The site considered here, on a DUF1018 domain-containing protein from unclassified Flavobacteriaceae, mixes aromatic and aliphatic side chains with lysines, arginines and small polar groups. A helical minibinder must cover the nonpolar surface without stranding the polar groups beside it. All structures and binding effects below were predicted computationally, not measured.

Target sequence: MKVTKQQIKVIFAVLPAAYRSDKELCADLIQQFTKDWDKTSTTDLSFKQANELIERFGGKAQTYDHWGKFDFKQTSHRLVLSLVNQMQWQTYSQKYRGMIADMQRFSEWLKSDKSPVKKPLQKMNSKEVSKIIVALENMVASK

Starting binder sequence: RSRRFRELMREVARLARGPGPGSARQLLQMLEEIIDLADEEDEEDEEEFFEAFMYIMNLAQELEAAAR

Computed backbone of the complex, before any changes:
């Protein structure tokens, strides 16, 4: 998972002021957590790395209410995953060294004003999942 | 971990490195095997099966798109 907007807010709330005013000092700190020379922005952090940094500076680790968890045994949920992929909502998986569906982005979409049903996918009945499918199909068709 | 699951994921990796005609269909058929394994294993580690499913489906869809 990638860093959230809320985690970025918490990071800058817990960091000493010097890190907010000195881009090079902040970049040096960030790369210690990303473990990558090229990843020096808070937006380059994973969700886990962002919590590690927050805790390092005495802040409270953040949780994420993930609405995009799916039941791969339900055919309708597999169709949702297929549509997410067709939208090219993808993220890199370190484990597989390849692209996978960006289900965090789907979770955020479900919470947004664009979603016809504002609840976690796993709590939707079949009629509600059908509304999500139609909405995603319309988006795929408009690309 | 199940031998069937490890063997399945080795074949997926092979197909990812050298795809050919019918690889996307083969990957989609492997998704059914993931579902079967998840039922048989009675295992707690649904996260691992979930991640594998996402990877295989994305790979199959990319191969289908590239074939068009």
């Amino acid at each position: 998972m990638k860093v959230t907007k809320q985690q970025i807010k918490v990071i800058f709330a817990v960091l000493p002021a010097a890190y907010r005013s000195d881009k090079e000092l902040c970049a040096d700190l960030i790369q210690q957590f990303t473990k990558d020379w090229d990843k020096t922005s808070t937006t380059d952090l994973s969700f886990k790395q962002a919590n590690e940094l927050i805790e390092r500076f005495g802040g409270k680790a953040q949780t994420y209410d993930h609405w995009g968890k799916f039941d791969f045994k339900q055919t309708s949920h597999r169709l949702v995953l297929s549509l997410v992929n067709q939208m090219q909502w993808q993220t890199y998986s370190q484990k597989y060294r390849g692209m996978i569906a960006d289900m965090q982005r789907f979770s955020e979409w479900l919470k947004s004003d664009k979603s016809p049903v504002k609840k976690p996918l796993q709590k939707m009945n079949s009629k509600e999942v059908s509304k999500i499918i139609v909405a995603l199909e319309n988006m795929v068709a408009s690309k | 971990r199940s031998r069937r699951f490890r063997e399945l994921m080795r074949e997926v990796a092979r197909l990812a490195r050298g795809p050919g005609p019918g690889s996307a269909r083969q990957l989609l058929q492997m998704l059914e095997e993931i579902i079967d394994l998840a039922d048989e294993e009675d295992e707690e580690d649904e996260e691992e099966f979930f991640e594998a499913f996402m990877y295989i489906m994305n790979l199959a869809q990319e191969l289908e798109a590239a074939a068009r």

Mutations were made in the binder, each time on the best design so far, called the baseline. The binder met the target mainly through its third helix.

## Trial 1: Met54Trp

Met54, in the third helix, packed against target Phe70, Leu81, Ile100 and Met103. With tryptophan there, the design ranked far worse. No reliable complex was predicted, perhaps because the rigid indole was too large for this hydrophobic pocket.

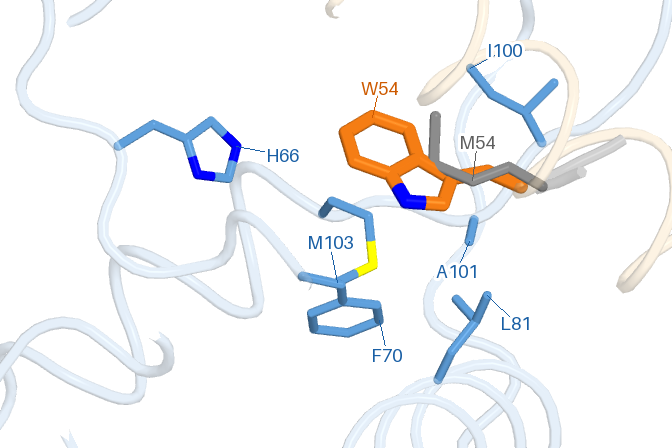
Met54Trp near target Phe70, Leu81, Ile100 and Met103, with the old side chain gray, the new one orange and target residues blue. These views use one predicted model apiece and draw its polar contacts as dashes; the discussion ignores those that don't recur across predictions.

## Trial 2: Gln61Leu

Further along the helix, Gln61 hydrogen-bonded to target Ser82 and Asn85 and to the Ser82 backbone. Leucine decreased predicted affinity. It still lay against both residues but could form none of those bonds, suggesting that this polar patch needed a polar partner.

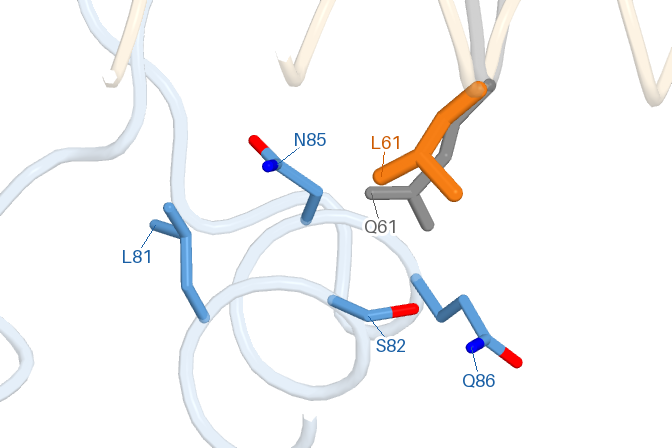
Gln61Leu near target Ser82 and Asn85.

## Trial 3: Arg1Met, Met54Leu, Tyr55Phe

Arg1 had no persistent target contact, Met54 occupied the hydrophobic pocket, and Tyr55 lay against target Tyr96 and Ile100. The triple mutant outperformed the baseline in silico and replaced it. Met1 stayed off the interface, Leu54 retained target Leu81, Ile100 and Met103, and Phe55 kept the tyrosine's partners. Binder Glu32 gained a salt bridge to target Arg78. Leucine's helix preference or removal of the tyrosine hydroxyl may have helped, but neither was isolated.

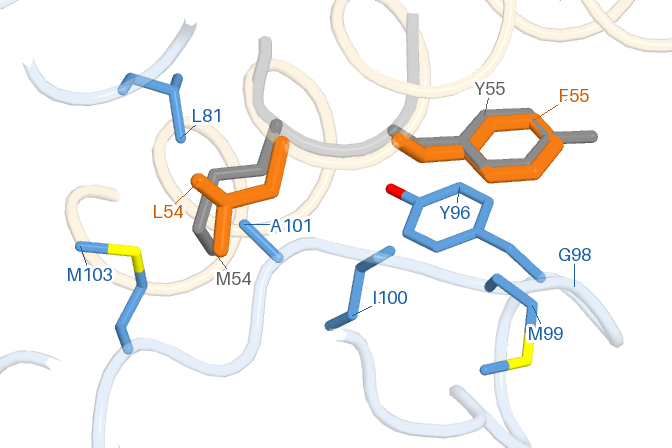
Met54Leu and Tyr55Phe near target Leu81, Tyr96, Ile100 and Met103.

## Trial 4: Glu48Trp, Glu51Leu

Early in the third helix, Glu48 formed a salt bridge with target Lys95, while Glu51 hydrogen-bonded to target Ser93 and contacted Lys95 and Tyr96. Predicted affinity was far lower after the double mutation, and the binder could not be placed reliably. Replacing both carboxylates with hydrophobic groups plausibly left the lysine without a partner.

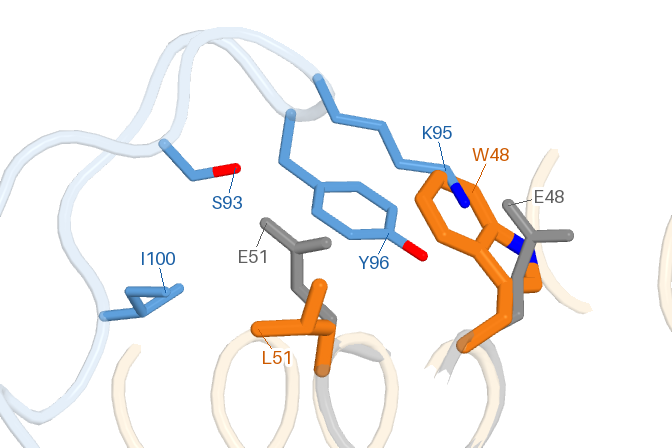
Glu48Trp and Glu51Leu, overlaid on the earlier design's pose, near target Ser93, Lys95 and Tyr96.

## Trial 5: Ile35Glu, Met57Lys

Ile35, in the second helix, rested on target Phe72, and Met57 on target Leu81. This pair ranked far worse, although Glu35 kept Phe72 and formed a salt bridge with target Arg78, and Lys57 contacted Leu81 and Ser82. The cost of placing charges against nonpolar surface probably outweighed the new ion pair.

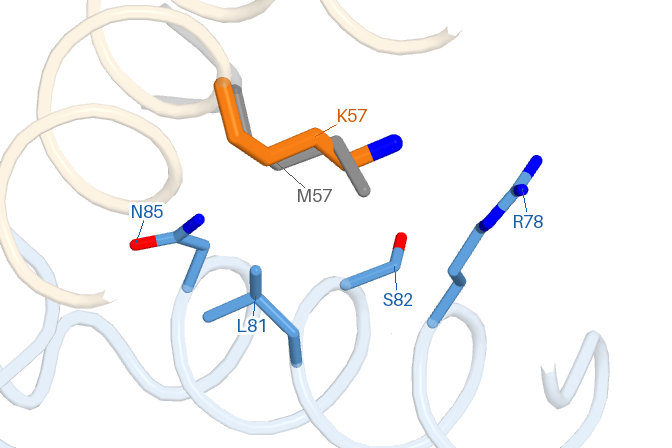
Met57Lys near target Arg78, Leu81 and Ser82.

## Trial 6: Ala38Asp

Ala38, in the second helix, had no stable target contact in the baseline. Aspartate left predicted affinity essentially unchanged and was not kept. It only grazed target Phe72, consistent with a peripheral position.

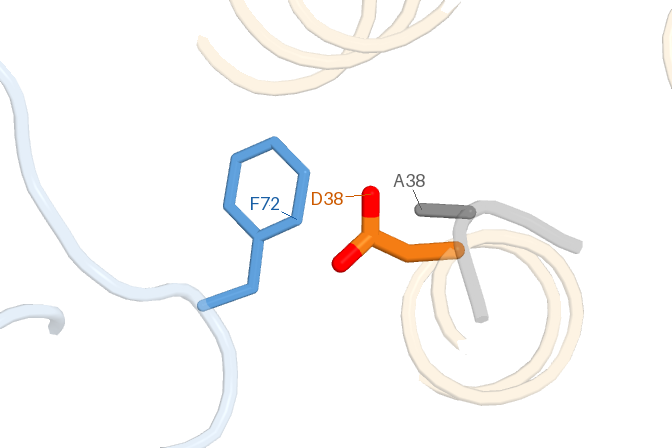
Ala38Asp near target Phe72.

## Trial 7: Met9Phe, Glu51Pro, Phe53Tyr

Met9, in the first helix, touched target Tyr96, and Glu51 contacted Ser93, Lys95 and Tyr96. Phe53 sat against target Phe72, Arg78 and Leu81. The variant underperformed by a wide margin in silico and yielded no dependable pose. Proline, lacking a backbone amide hydrogen, may have disrupted the binding helix, although the other mutations could have contributed.

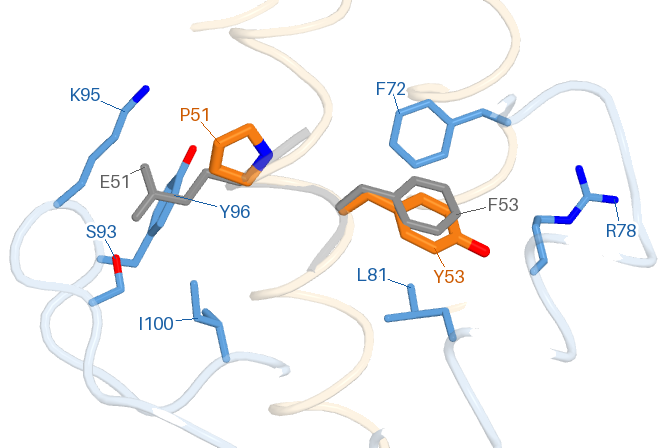
Glu51Pro and Phe53Tyr near target Phe72, Arg78, Leu81, Lys95 and Tyr96.

## Trial 8: Glu48Asp

Glu48 both lay against target Lys95 and paired with its charge. The aspartate variant ranked about level with the baseline, which was retained. The salt bridge survived the shortening, suggesting that charge mattered more than length here.

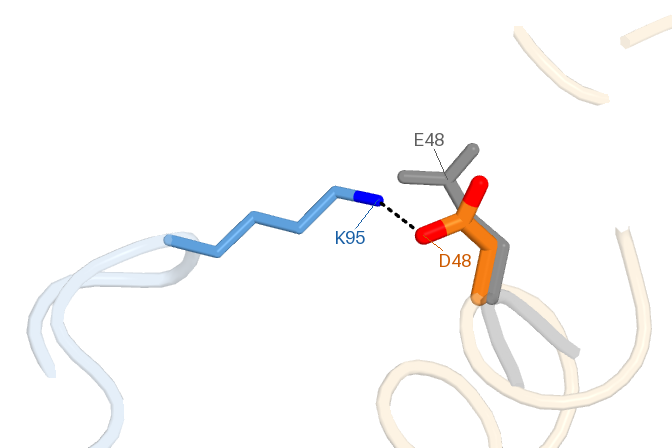
Glu48Asp near target Lys95.

## Trial 9: Ala52Tyr, Phe53Leu

Ala52 only brushed target Tyr96, whereas Phe53 contacted target Phe72, Arg78 and Leu81. Predicted affinity decreased sharply. Tyr52 packed against Tyr96, but Leu53 held no lasting target contact. Losing the reach of the aromatic ring was a likely, though not isolated, cause.

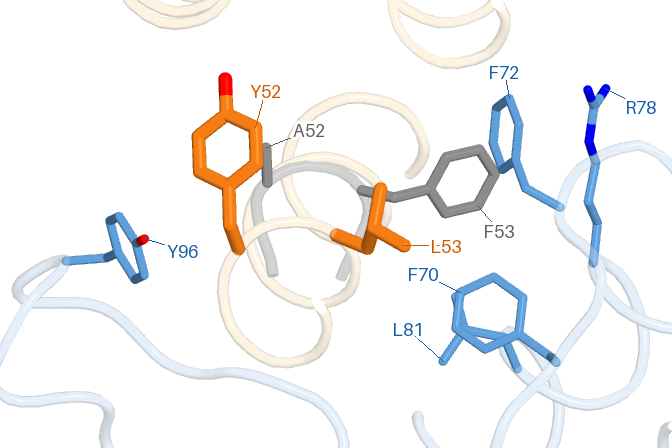
Ala52Tyr and Phe53Leu near target Phe72, Arg78, Leu81 and Tyr96.

## Trial 10: Asp39Asn, Glu48Asn, Ala52Ile

Asp39 and Glu48 formed salt bridges with target Lys73 and Lys95, respectively, and Ala52 lay just within reach of target Tyr96. The combination ranked far worse, with no credible binding mode. Neutral amides could not replace the ion pairs, and the β-branched isoleucine may also have strained the helix.

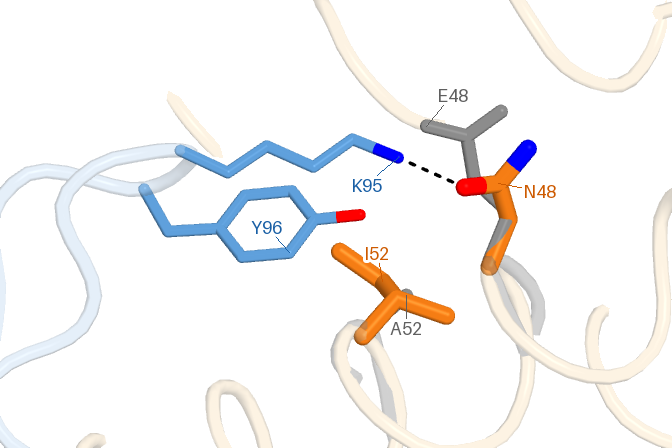
Glu48Asn and Ala52Ile near target Lys95 and Tyr96.

## Trial 11: Asn58Ala

Asn58, in the third helix, hydrogen-bonded to target Asn85 and contacted Met99 and Ile100. Alanine increased predicted affinity and entered the baseline. It only skimmed target Asn85, Gln90, Met99 and Ile100, while binder Glu51 gained a salt bridge to target Lys95. Asn58 had switched hydrogen-bond partners in several earlier models, so its bonds may have been worth less than alanine's helix preference and lower desolvation cost.

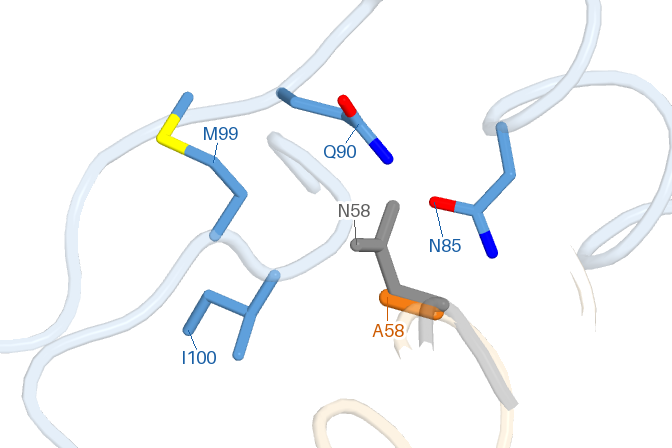
Asn58Ala near target Asn85, Gln90, Met99 and Ile100.

## Trial 12: Phe50Leu, Glu51His, Met57Arg

Phe50 packed against target Phe70, Phe72 and Met103, Glu51 paired with Lys95, and Met57 touched Leu81 and Ser82. Predicted affinity was much lower, and no trustworthy complex emerged. Lost aromatic packing, a lost ion pair or a positive charge near target Arg78 could each have been responsible.

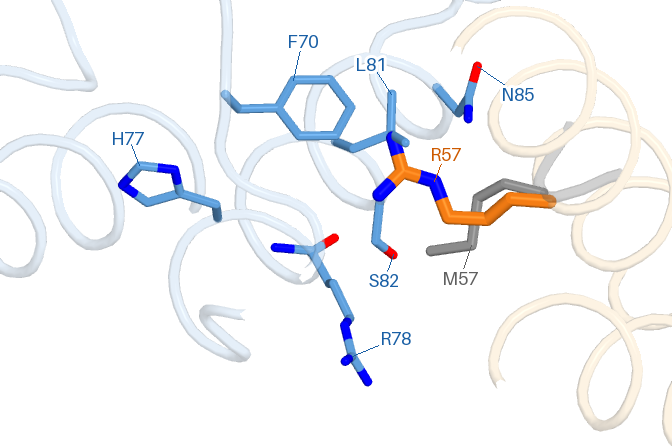
Met57Arg, overlaid on the earlier design's pose, near target Arg78, Leu81 and Ser82.

## Trial 13: Glu51Met, Leu54Tyr

Glu51 formed a salt bridge with target Lys95, and Leu54 sat among target Leu81, Ile100 and Met103. The double mutant ranked far below the baseline, and its placement was uncertain. As with tryptophan, a large ring at position 54 probably overfilled the pocket, although a charge was also lost.

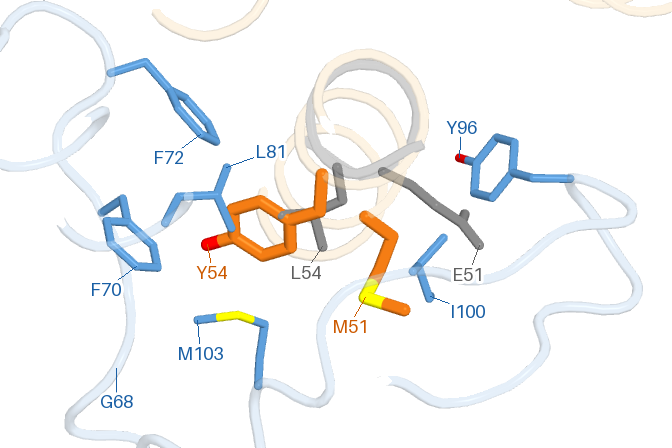
Glu51Met and Leu54Tyr near target Phe70, Leu81, Tyr96, Ile100 and Met103.

## Trial 14: Glu32Asp, Glu48Pro, Glu51Gln

Glu32, in the second helix, paired with target Arg78, and Glu48 and Glu51 both paired with target Lys95. The variant underperformed in silico. Asp32 no longer engaged the target, while Pro48 and Gln51 only brushed Tyr96, Gln51 also grazing Ile100. The lost salt bridges probably outweighed new packing by binder Ala38, Asp39 and Phe49 on target Phe72 and Lys73.

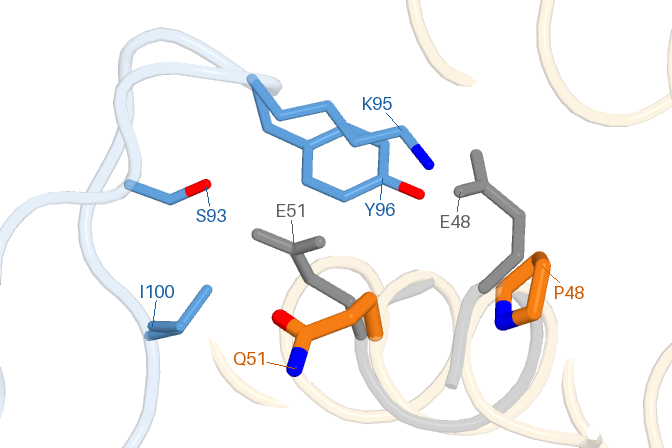
Glu48Pro and Glu51Gln near target Lys95, Tyr96 and Ile100.

## Trial 15: Ala16His, Met57Phe

Ala16, in the first helix, had no persistent target contact, and Met57 lay against target Leu81 and Ser82. Predicted affinity was higher, and both mutations were carried forward. Phe57 kept those partners and added target Arg78, while His16 only grazed target Tyr96 and Arg97. The ring's broader packing was the likelier explanation, though it was not tested alone. The gain came despite Glu51 losing its salt bridge.

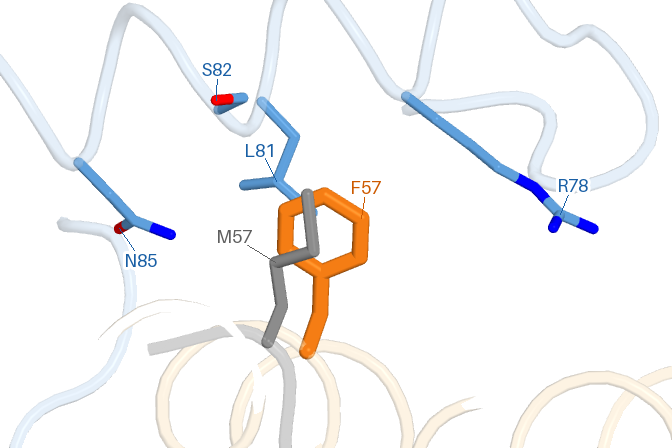
Met57Phe near target Arg78, Leu81 and Ser82.

## Trial 16: Phe5Leu, Glu32Gln, Phe50Asn

Phe5 lay off the interface, Glu32 paired with target Arg78, and Phe50 contacted target Lys69, Phe70, Phe72 and Met103. These mutations together ranked worse. Neither Leu5 nor Gln32 held the target, and Asn50 retained only Phe72. Reduced hydrophobic coverage and the missing salt bridge were both plausible causes.

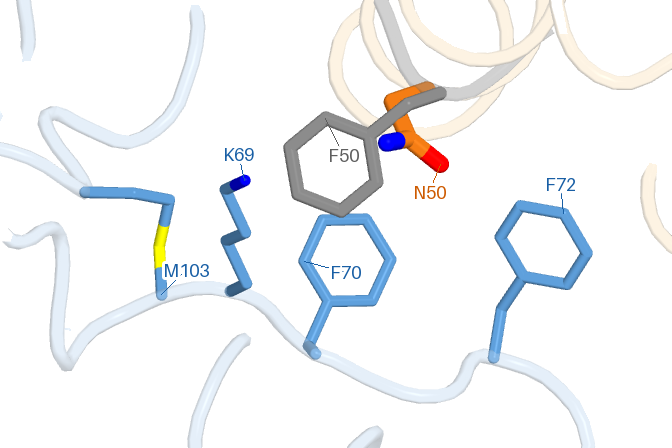
Phe50Asn near target Lys69, Phe70, Phe72 and Met103.

## Trial 17: Glu32Trp, Phe57Leu, Gln61Tyr

Glu32 paired with target Arg78, Phe57 covered Arg78, Leu81 and Ser82, and Gln61 hydrogen-bonded to Ser82 and Asn85. Predicted affinity decreased greatly. Trp32 only skimmed Arg78, Leu57 kept just Leu81, and Tyr61 had only marginal contact with target Gln86. Ion pairing, packing and hydrogen bonding were lost together, so their shares could not be separated.

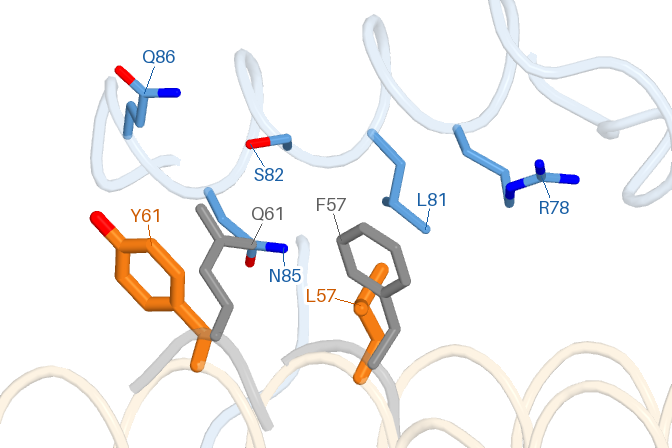
Phe57Leu and Gln61Tyr near target Arg78, Leu81, Ser82, Asn85 and Gln86.

## Final design

The best design came from trial 15 and carried Arg1Met, Ala16His, Met54Leu, Tyr55Phe, Met57Phe and Asn58Ala. It ranked far better than the start, with a confidently predicted interface.

Final binder sequence: MSRRFRELMREVARLHRGPGPGSARQLLQMLEEIIDLADEEDEEDEEEFFEAFLFIFALAQELEAAAR

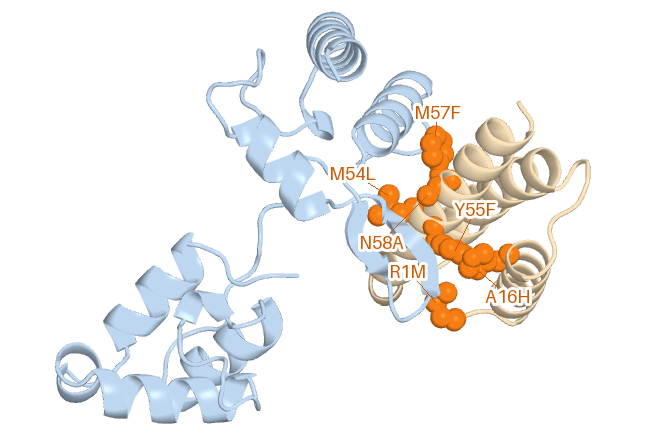
The final complex, with the target pale blue, the binder pale orange and side chains differing from the start as orange spheres.

## What the target favored

The predictions favored a hydrophobic face on the binder's third helix. Phe50, Phe53 and Phe57 covered target Phe70, Phe72, Arg78 and Leu81, with Phe55 against Tyr96 and Ile100. Between them, position 54 suited a medium aliphatic side chain such as leucine. Small alanine was preferred over asparagine at 58, while glutamine at 61 supplied hydrogen bonds to target Ser82 and Asn85.

Around this core, the models favored acidic residues at binder positions 32, 39 and 48, facing target Arg78, Lys73 and Lys95. Aspartate sufficed at 48 but apparently fell short at 32. Every design replacing Glu51 ranked worse, though always with other mutations present.

The predictions argued against large rings at 54 and loss of hydrogen bonding at 61. On evidence from combined mutations only, they also disfavored positive charge at 57, smaller side chains in place of Phe50, Phe53 or Phe57, proline in the binding helix, and removal of the flanking negative charges.